The target is a STAS/SEC14 domain-containing protein from Cytophagales, or possibly one domain of it.

Target sequence: MNKQIIRNAQNEIFYEANLDQENGWIYINWIGDIELEDVKKGTQAFLDLLSISGCRKLLNDNSLLTSNFLEINEWIETNVVPVAVQSGLRYMAHVLSPKFITRFSGIDLGLRMKPVEFQAFKERRKAEKWLNSKD

The binder is an 88-residue helical minibinder, which starts as: QFYLDEDDQKQVKIILRYFRRRLKYLRDEADDDDDEDYYNRKKRKLKKYIRRILKEEFSNDDDDDKGIVRVLLAYLDDLFDDDDDDDD

Folding the sequences together gives this model.
């Protein structure tokens, strides 16, 4: 199982990812209040894992994320989404943060994910069920 | 009646700034093509989409979010019902 962990300068984990081979998706857990440089590191690690695994599904978990990332979403749309699509990403289930601005940021991200099919969920179990319904 | 604490007020400000930037972008795009019908159509679609998100994705949330949603919905009506050039 390929597992990725990235820490900030205070030695705190802000990104965890793994390939869930049984279910056939990449799981990412974003944690805390992260900045653009953190997003660049995490998304590069994700793209590397996606390329190696050939996975088509992402479970993107923001339940522990507190960041306002509205202004980062343009960078993601321009620099991450095209590469992810080229690497085979087709479906993204997004687990929402309990913090309002972070949830709104995630919904805005969803607008930018085309042609990846995106769906947001309050609960991880529902996100997993939705991903299991996809090819 | 709802009340917004300081953190909620900051979050509302950030989201309102986002709305204004989106409207400015649409206005600039329409002016480049001299297409006022395009602007009005896109503005209406954006308003409808944002309203849907606020009502659907934040429905059944706890009471803390209801104040933010009500304030944002009120501002959405003001911003999208006026012509574009209030506060660039």
């Amino acid at each position: 199982m390929n597992k990725q962990i990235i820490r900030n300068a205070q030695n705190e984990i802000f990104y965890e990812a793994n390939l869930d081979q049984e279910n056939g998706w990449i799981y990412i857990n974003w944690i805390g209040d992260i900045e653009l440089e953190d997003v660049k590191k995490g998304t590069q690690a994700f793209l590397d894992l996606l390329s190696i695994s050939g996975c088509r599904k992402l479970l993107n978990d923001n339940s522990l994320l507190t960041s306002n990332f509205l202004e980062i979403n343009e960078w993601i749309e321009t620099n991450v989404v095209p590469v992810a699509v080229q690497s085979g990403l087709r479906y993204m289930a997004h687990v929402l943060s309990p913090k309002f601005i972070t949830r709104f940021s995630g919904i805005d991200l969803g607008l930018r994910m085309k042609p990846v099919e995106f769906q947001a969920f309050k609960e991880r179990r529902k996100a997993e069920k939705w991903l299991n319904s996809k090819d | 009646q709802f009340y917004l604490d300081e953190d909620d007020q900051k979050q509302v400000k950030i989201i309102l700034r986002y709305f204004r930037r989106r409207l400015k972008y649409l206005r600039d795009e329409a002016d480049d093509d001299d297409d006022e019908d395009y602007y009005n159509r896109k503005k209406r679609k954006l308003k409808k989409y944002i309203r849907r998100i606020l009502k659907e994705e934040f429905s059944n949330d706890d009471d803390d979010d209801k104040g933010i949603v009500r304030v944002l919905l009120a501002y959405l009506d003001d911003l999208f019902d006026d012509d574009d050039d209030d506060d660039d």

The site is mostly helical. It includes the target's hydrophobic L70, F100, I101, F104, I107 and L111, along with charged residues such as E71, E74, R103, D108 and R112. All structures and outcomes here are computed, not measured. Each design is compared with the current lead, which at first is the starting binder, and every swap is in the binder.

Should swapping N to Q at position 60 count as a predicted downgrade? No, it is essentially a lateral move, and the lead stays. In the binder's second helix, N60 only grazes the target's K122, and the slightly longer Q60 does the same. Either amide appears to serve at so light a contact.

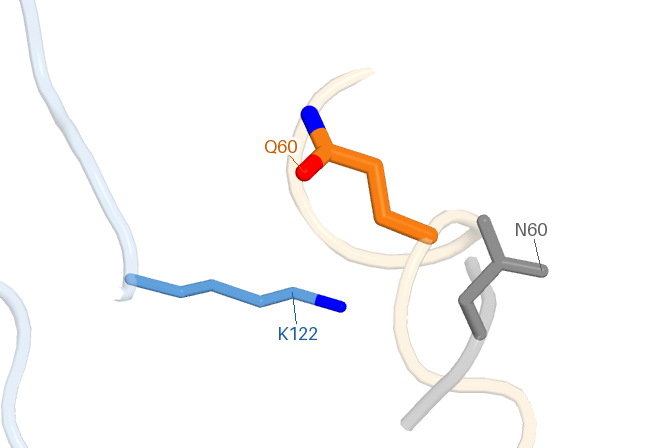
N to Q at position 60 beside the target's K122, with the old side chain gray, the new one orange and target residues blue. Only one of the repeated predictions is pictured each time, with dashes for its possible hydrogen bonds; some don't hold up in repeat predictions, and the text doesn't count them.

Does combining Y to V at position 49, S to T at position 59 and V to L at position 69 cost any predicted binding? Yes, binding is lost, and the design is dropped. In the lead's second helix, Y49 rests against the target's L111 and S59 has no lasting contact, while V69 in the third helix meets the target's F100. The variant cannot be placed reliably, so the contacts do not reveal which swap is responsible.

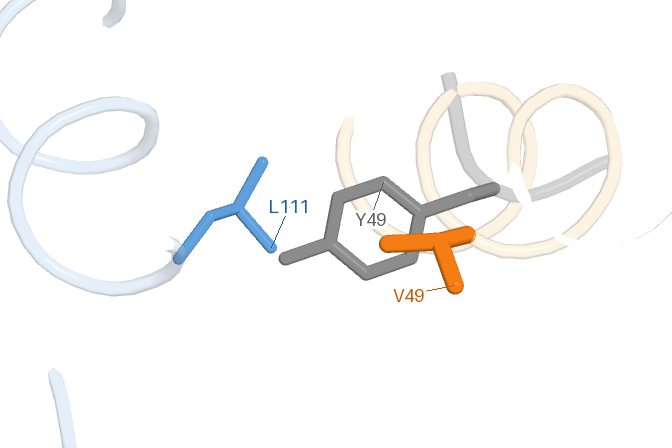
Y to V at position 49, with the target's L111.

If the binder carries L to K at position 54, does its predicted binding get stronger? No, it stays about the same, and the lead is unchanged. L54, in the second helix, leans on the target's F104, whereas the charged K54 finds no regular partner. The binder shifts, bringing its Y49 against the target's D108 and its R52 against L111, which may make up for the missing hydrophobic contact.

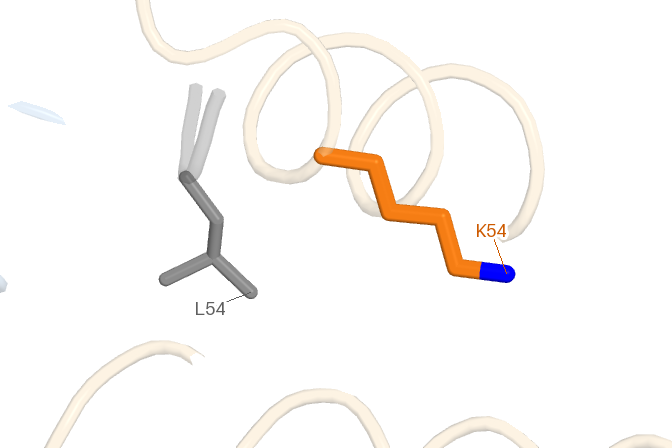
L to K at position 54, with the old binder laid onto the new pose and no target residue near enough to draw.

Do I to E at position 14, I to S at position 15 and D to E at position 65 together hurt predicted binding? Yes, they do, and they are discarded. In the lead's first helix, I14 brushes the target's N68, L70 and I101, while I15 nestles against F100, I101 and F104. The binder's D65, in the third helix, touches the target's F100 and forms a salt bridge with R103. The variant has no dependable pose. A small polar serine facing that hydrophobic cluster is a plausible cause, though it is not tested alone.

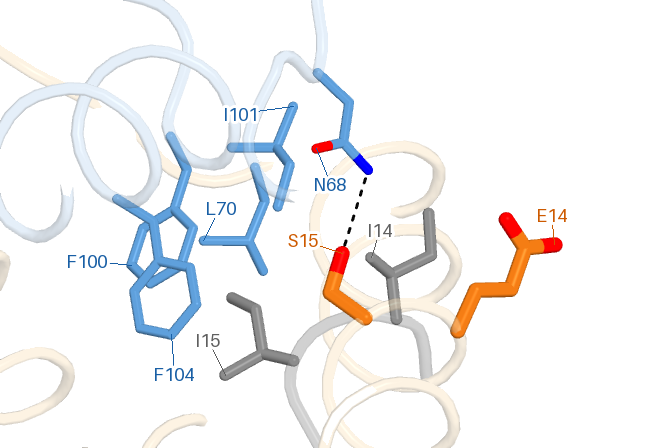
I to S at position 15 and I to E at position 14, with the target's N68, L70, F100, I101 and F104.

Is Y to L at position 49 expected to be a step down from the current lead? No, it is a sideways step, so the lead remains. Tyrosine lies against the target's L111, which the smaller leucine only just reaches. The aromatic ring therefore seems dispensable here.

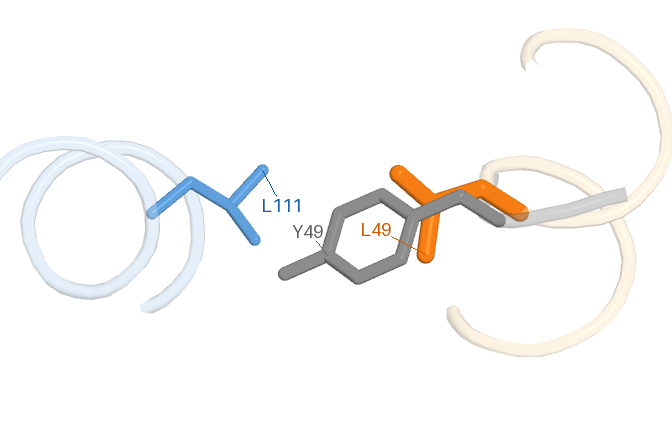
Y to L at position 49, with the target's L111.

Is there a predicted cost to S to E at position 59 plus D to S at position 65? No, binding holds, though the lead is not replaced. Neither residue at 59 engages the target consistently. The binder's S65 still touches the target's F100 and trades the salt bridge with R103 for a hydrogen bond, which suggests that a neutral polar partner can suffice.

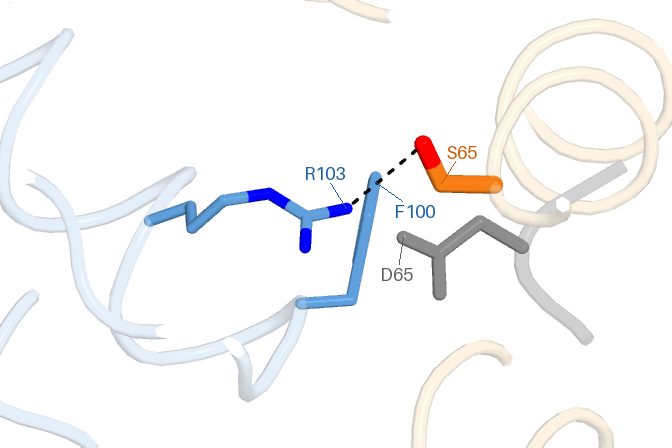
D to S at position 65, with the target's F100 and R103.

Would F to Q at position 19 strengthen modelled binding? No, it would weaken it, so the phenylalanine stays. F19, in the first helix, makes only glancing contact with the target's F104, yet this single swap leaves the binder without a credible pose. So faint a contact hardly explains the result. The ring may support the binder's own fold or shield the hydrophobic interface in a way a polar amide cannot.

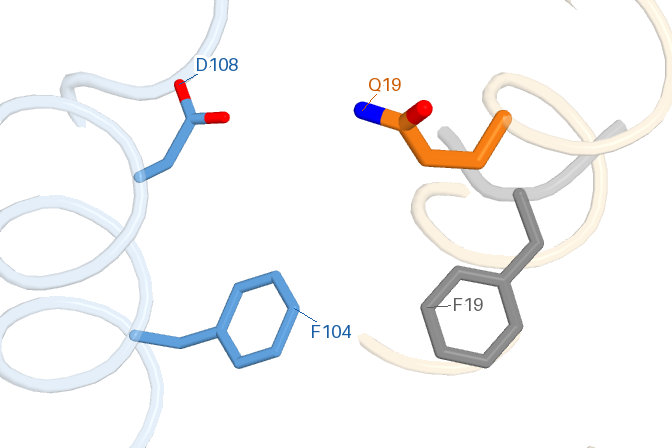
F to Q at position 19, with the variant laid onto the earlier pose beside the target's F104 and D108.

Does pairing F to A at position 58 with I to Q at position 68 harm predicted binding? Yes, it does, and both swaps are left behind. The lead's F58, in the second helix, spans the target's F100, R103, F104 and I107, and its I68, in the third, adjoins F100. No trustworthy arrangement emerges for the variant. Both swaps remove hydrophobic surface near F100, a likely reason for the loss, but their shares cannot be separated.

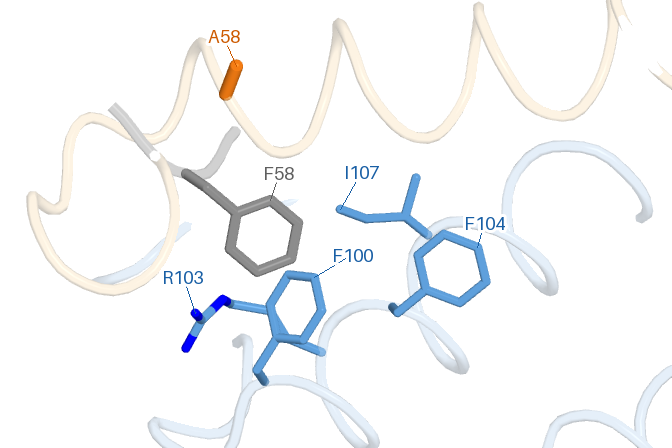
F to A at position 58, with the target's F100, R103, F104 and I107.

Should R to V at position 21 with D to E at position 65 be considered a downgrade in the predictions? No, the design comes out about level, and the lead stands. The first helix loses the salt bridge from R21 to the target's E71, and valine offers nothing in its place. The binder's E65 keeps aspartate's contact with the target's F100 and its bridge to R103. The bridge to E71 looks optional, at least in this pairing.

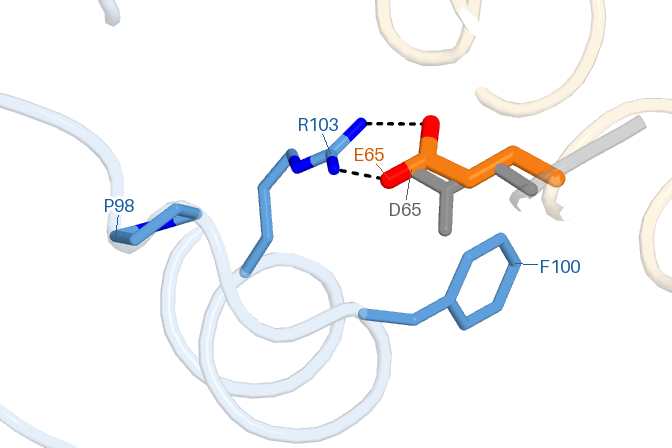
D to E at position 65, with the target's P98, F100 and R103.

Do R to E at position 17 and D to E at position 65 sacrifice any computed binding? No, it holds, and the lead is again unchanged. R17, in the first helix, skims the target's E71, while E17 makes no persistent contact, so the reversed charge is probably too peripheral to matter. The binder's E65 again preserves the contacts with the target's F100 and R103.

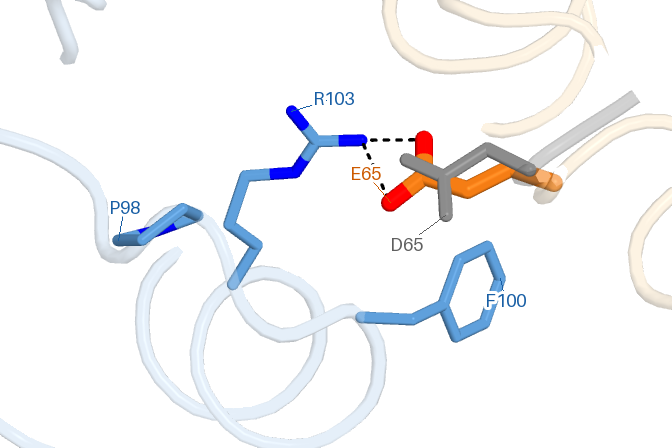
D to E at position 65, shown with target residues P98, F100 and R103.

With R to Q at position 17, I to L at position 68 and L to D at position 72, is the binder expected to hold more tightly? No, it is expected to weaken, and the design is set aside. The lead's R17 scarcely meets the target's E71, but its I68 and L72 both press on F100 from the third helix. The variant's placement is uncertain. A charged aspartate beside that aromatic ring is the chemical suspect, although no swap is isolated.

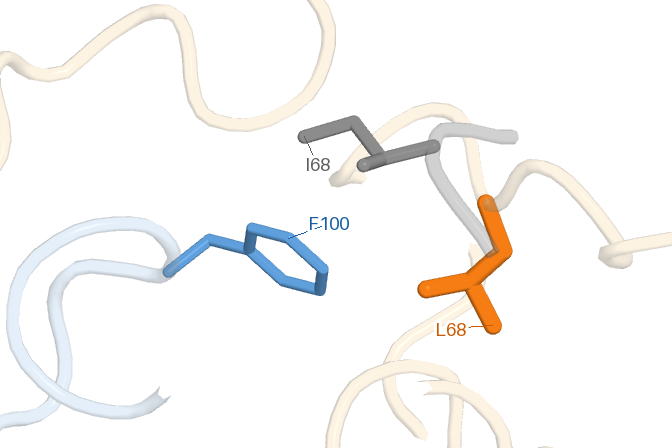
I to L at position 68, with the variant laid onto the earlier pose beside the target's F100.

Does I to M at position 68 hurt predicted binding? No, it helps, and this design becomes the current lead. Methionine keeps isoleucine's contact with the target's F100, and the binder's Q11, in the first helix, gains one with the target's K99. The unbranched, flexible side chain may fit around the ring more comfortably, letting the binder settle.

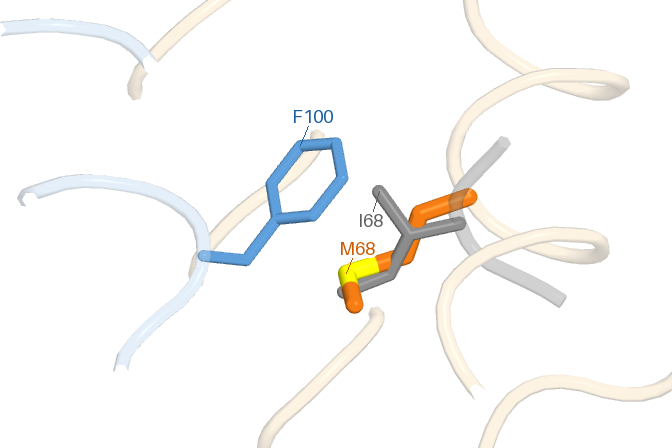
I to M at position 68, with the target's F100.

Are I to V at position 53 and E to D at position 57 a predicted downgrade when made together? No, they are an upgrade, and both carry forward. In the lead's second helix, I53 reaches the target's F104, I107, D108 and L111, whereas V53 meets just I107. Position 57 exchanges contact with I107 for a backbone hydrogen bond to the target's R103.

Elsewhere, the binder's Y18 takes over from Y49 in hydrogen bonding to the target's D108, and Y49 gains contact with I107. The binder's Q11 and R21 lose their packing against the target's K99 and E71, respectively. Shorter side chains may let the helices seat differently, but these mixed changes do not clearly explain the gain.

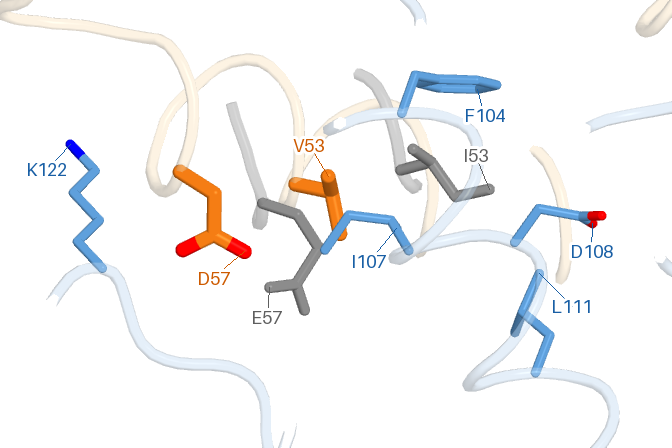
I to V at position 53 and E to D at position 57, with the target's F104, I107, D108, L111 and K122.

Does the combination of I to Q at position 14, Y to R at position 49 and K to A at position 55 cost any modelled binding? No, it gains binding and takes over as the current lead. The binder's Q14 touches the target's I101, as I14 did, and position 55 remains without a stable partner. Its R49 keeps tyrosine's contact with the target's L111 but gives up I107 and sits near the like-charged R112.

Meanwhile, the binder's R22 leaves the target's R112 and forms a salt bridge with E74. Its Q11 regains the target's K99 and hydrogen bonds to the F100 backbone, while its Y18 lets go of D108. The new polar links may outweigh the drawbacks, though no single swap can take the credit.

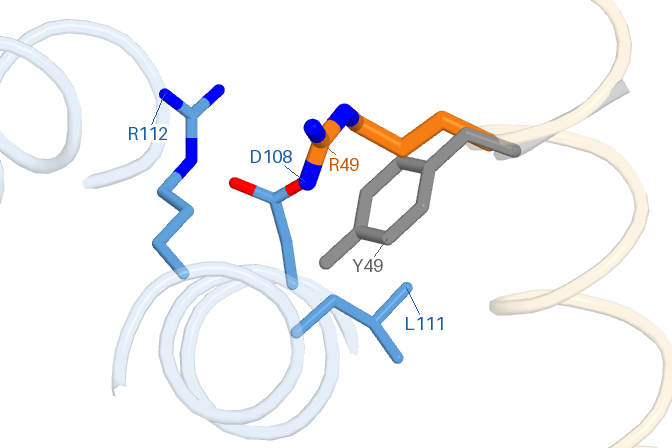
Y to R at position 49, with the old binder laid onto the new pose beside the target's D108, L111 and R112.

If the binder carries D to L at position 57, does predicted binding get stronger? Yes, much stronger, and this becomes the current lead. In the preceding lead, D57 touches the target's R103 and I107 and forms a salt bridge with R103. Leucine gives up the bridge but keeps both neighbors and adds F100 and F104. Covering this largely hydrophobic patch appears to be worth far more than pairing a charge at its rim.

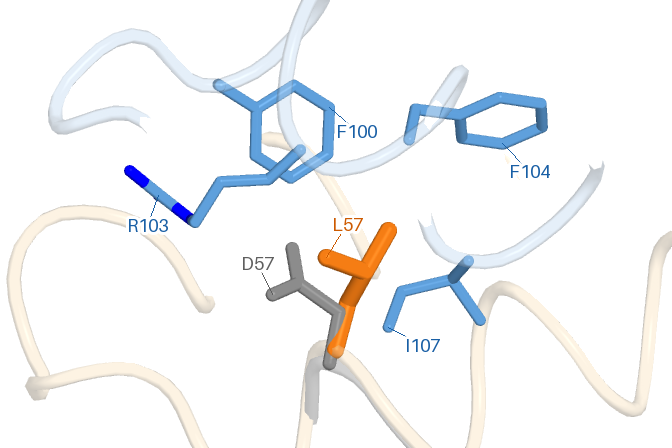
D to L at position 57, with the target's F100, R103, F104 and I107.

Do Y to F at position 18 and V to W at position 53 damage predicted binding? Yes, severely, and neither is kept. The lead's Y18 lies along the target's L70 and E71 and hydrogen bonds to R112. Lacking the hydroxyl, F18 turns up against F104, D108 and L111 instead. The binder's V53 fits against the target's F104, I107 and D108, but bulky W53 retains only I107.

The pose shifts, and the binder's Q11 loses the target's K99 and its bond to the F100 backbone. Its Q14 leaves the target's I101 for a hydrogen bond to N68, and its F58 picks up F100 and R103. Crowding at 53, the lost hydroxyl at 18, or both could be responsible.

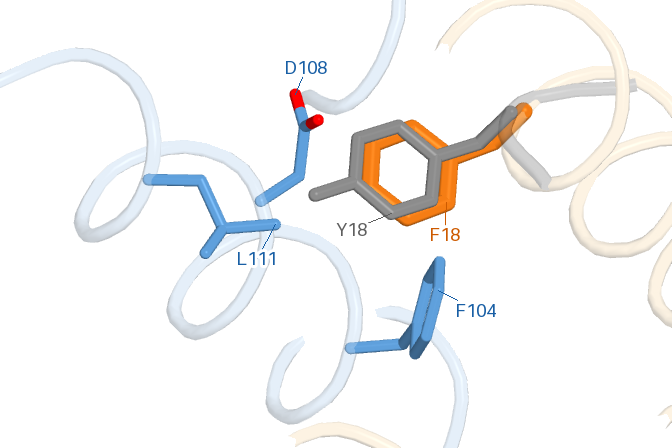
Y to F at position 18, with the old binder laid onto the new pose beside the target's F104, D108 and L111.

Should Q to A at position 9, E to K at position 56 and L to S at position 73 be seen as a predicted downgrade? No, they amount to a lateral move and are not adopted. Positions 9 and 73, in the first and third helices, have no sustained target contact before or after. In the second helix, K56 rests on the target's I107 as E56 did, suggesting that the side chain's carbon stem matters more than its charge.

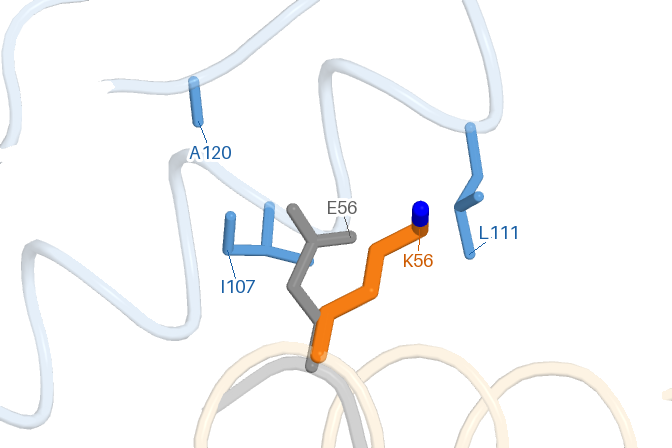
E to K at position 56, with the target's I107, L111 and A120.

The best design overall is the one that introduces L57. It carries Q14, R49, V53, A55, L57 and M68, has a confidently modelled interface, and is predicted to bind far better than the starting binder.

Final sequence: QFYLDEDDQKQVKQILRYFRRRLKYLRDEADDDDDEDYYNRKKRKLKKRIRRVLAELFSNDDDDDKGMVRVLLAYLDDLFDDDDDDDD

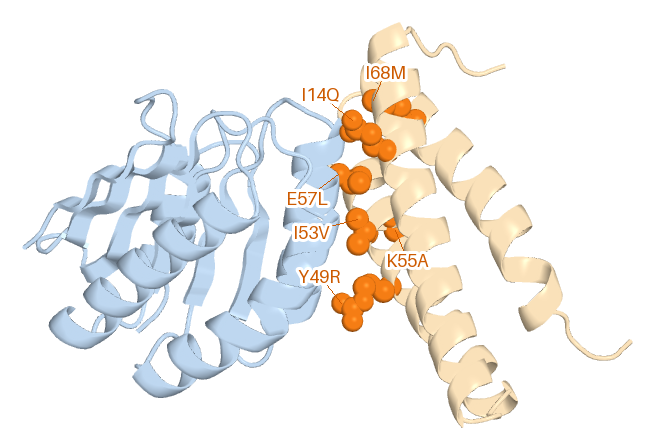
The final complex, with the target pale blue, the binder pale orange and side chains that differ from the start as orange spheres.

The predictions favor hydrophobic coverage of the target's F100, I101, F104 and I107. In the binder, the clearest preference is for leucine over aspartate at 57, and methionine improves on isoleucine at 68. The binder's I15, F19, V53, V69 and L72 help complete that surface. Around it, the favored design uses Q11 to hydrogen bond to the target's backbone, Y18 to reach R112, and D65 to pair with R103, a role that glutamate or serine can also fill.

The predictions are more forgiving at binder positions 9, 17, 21, 49, 56, 59, 60 and 73, and even 54 accepts lysine with a shift in pose. They argue against glutamine at 19. With less certainty, since these swaps come in groups, they also discourage polar residues at 15, 68 and 72, stripping the ring from 58 in the starting design, and combining a bulky residue at 53 with loss of the hydroxyl at 18.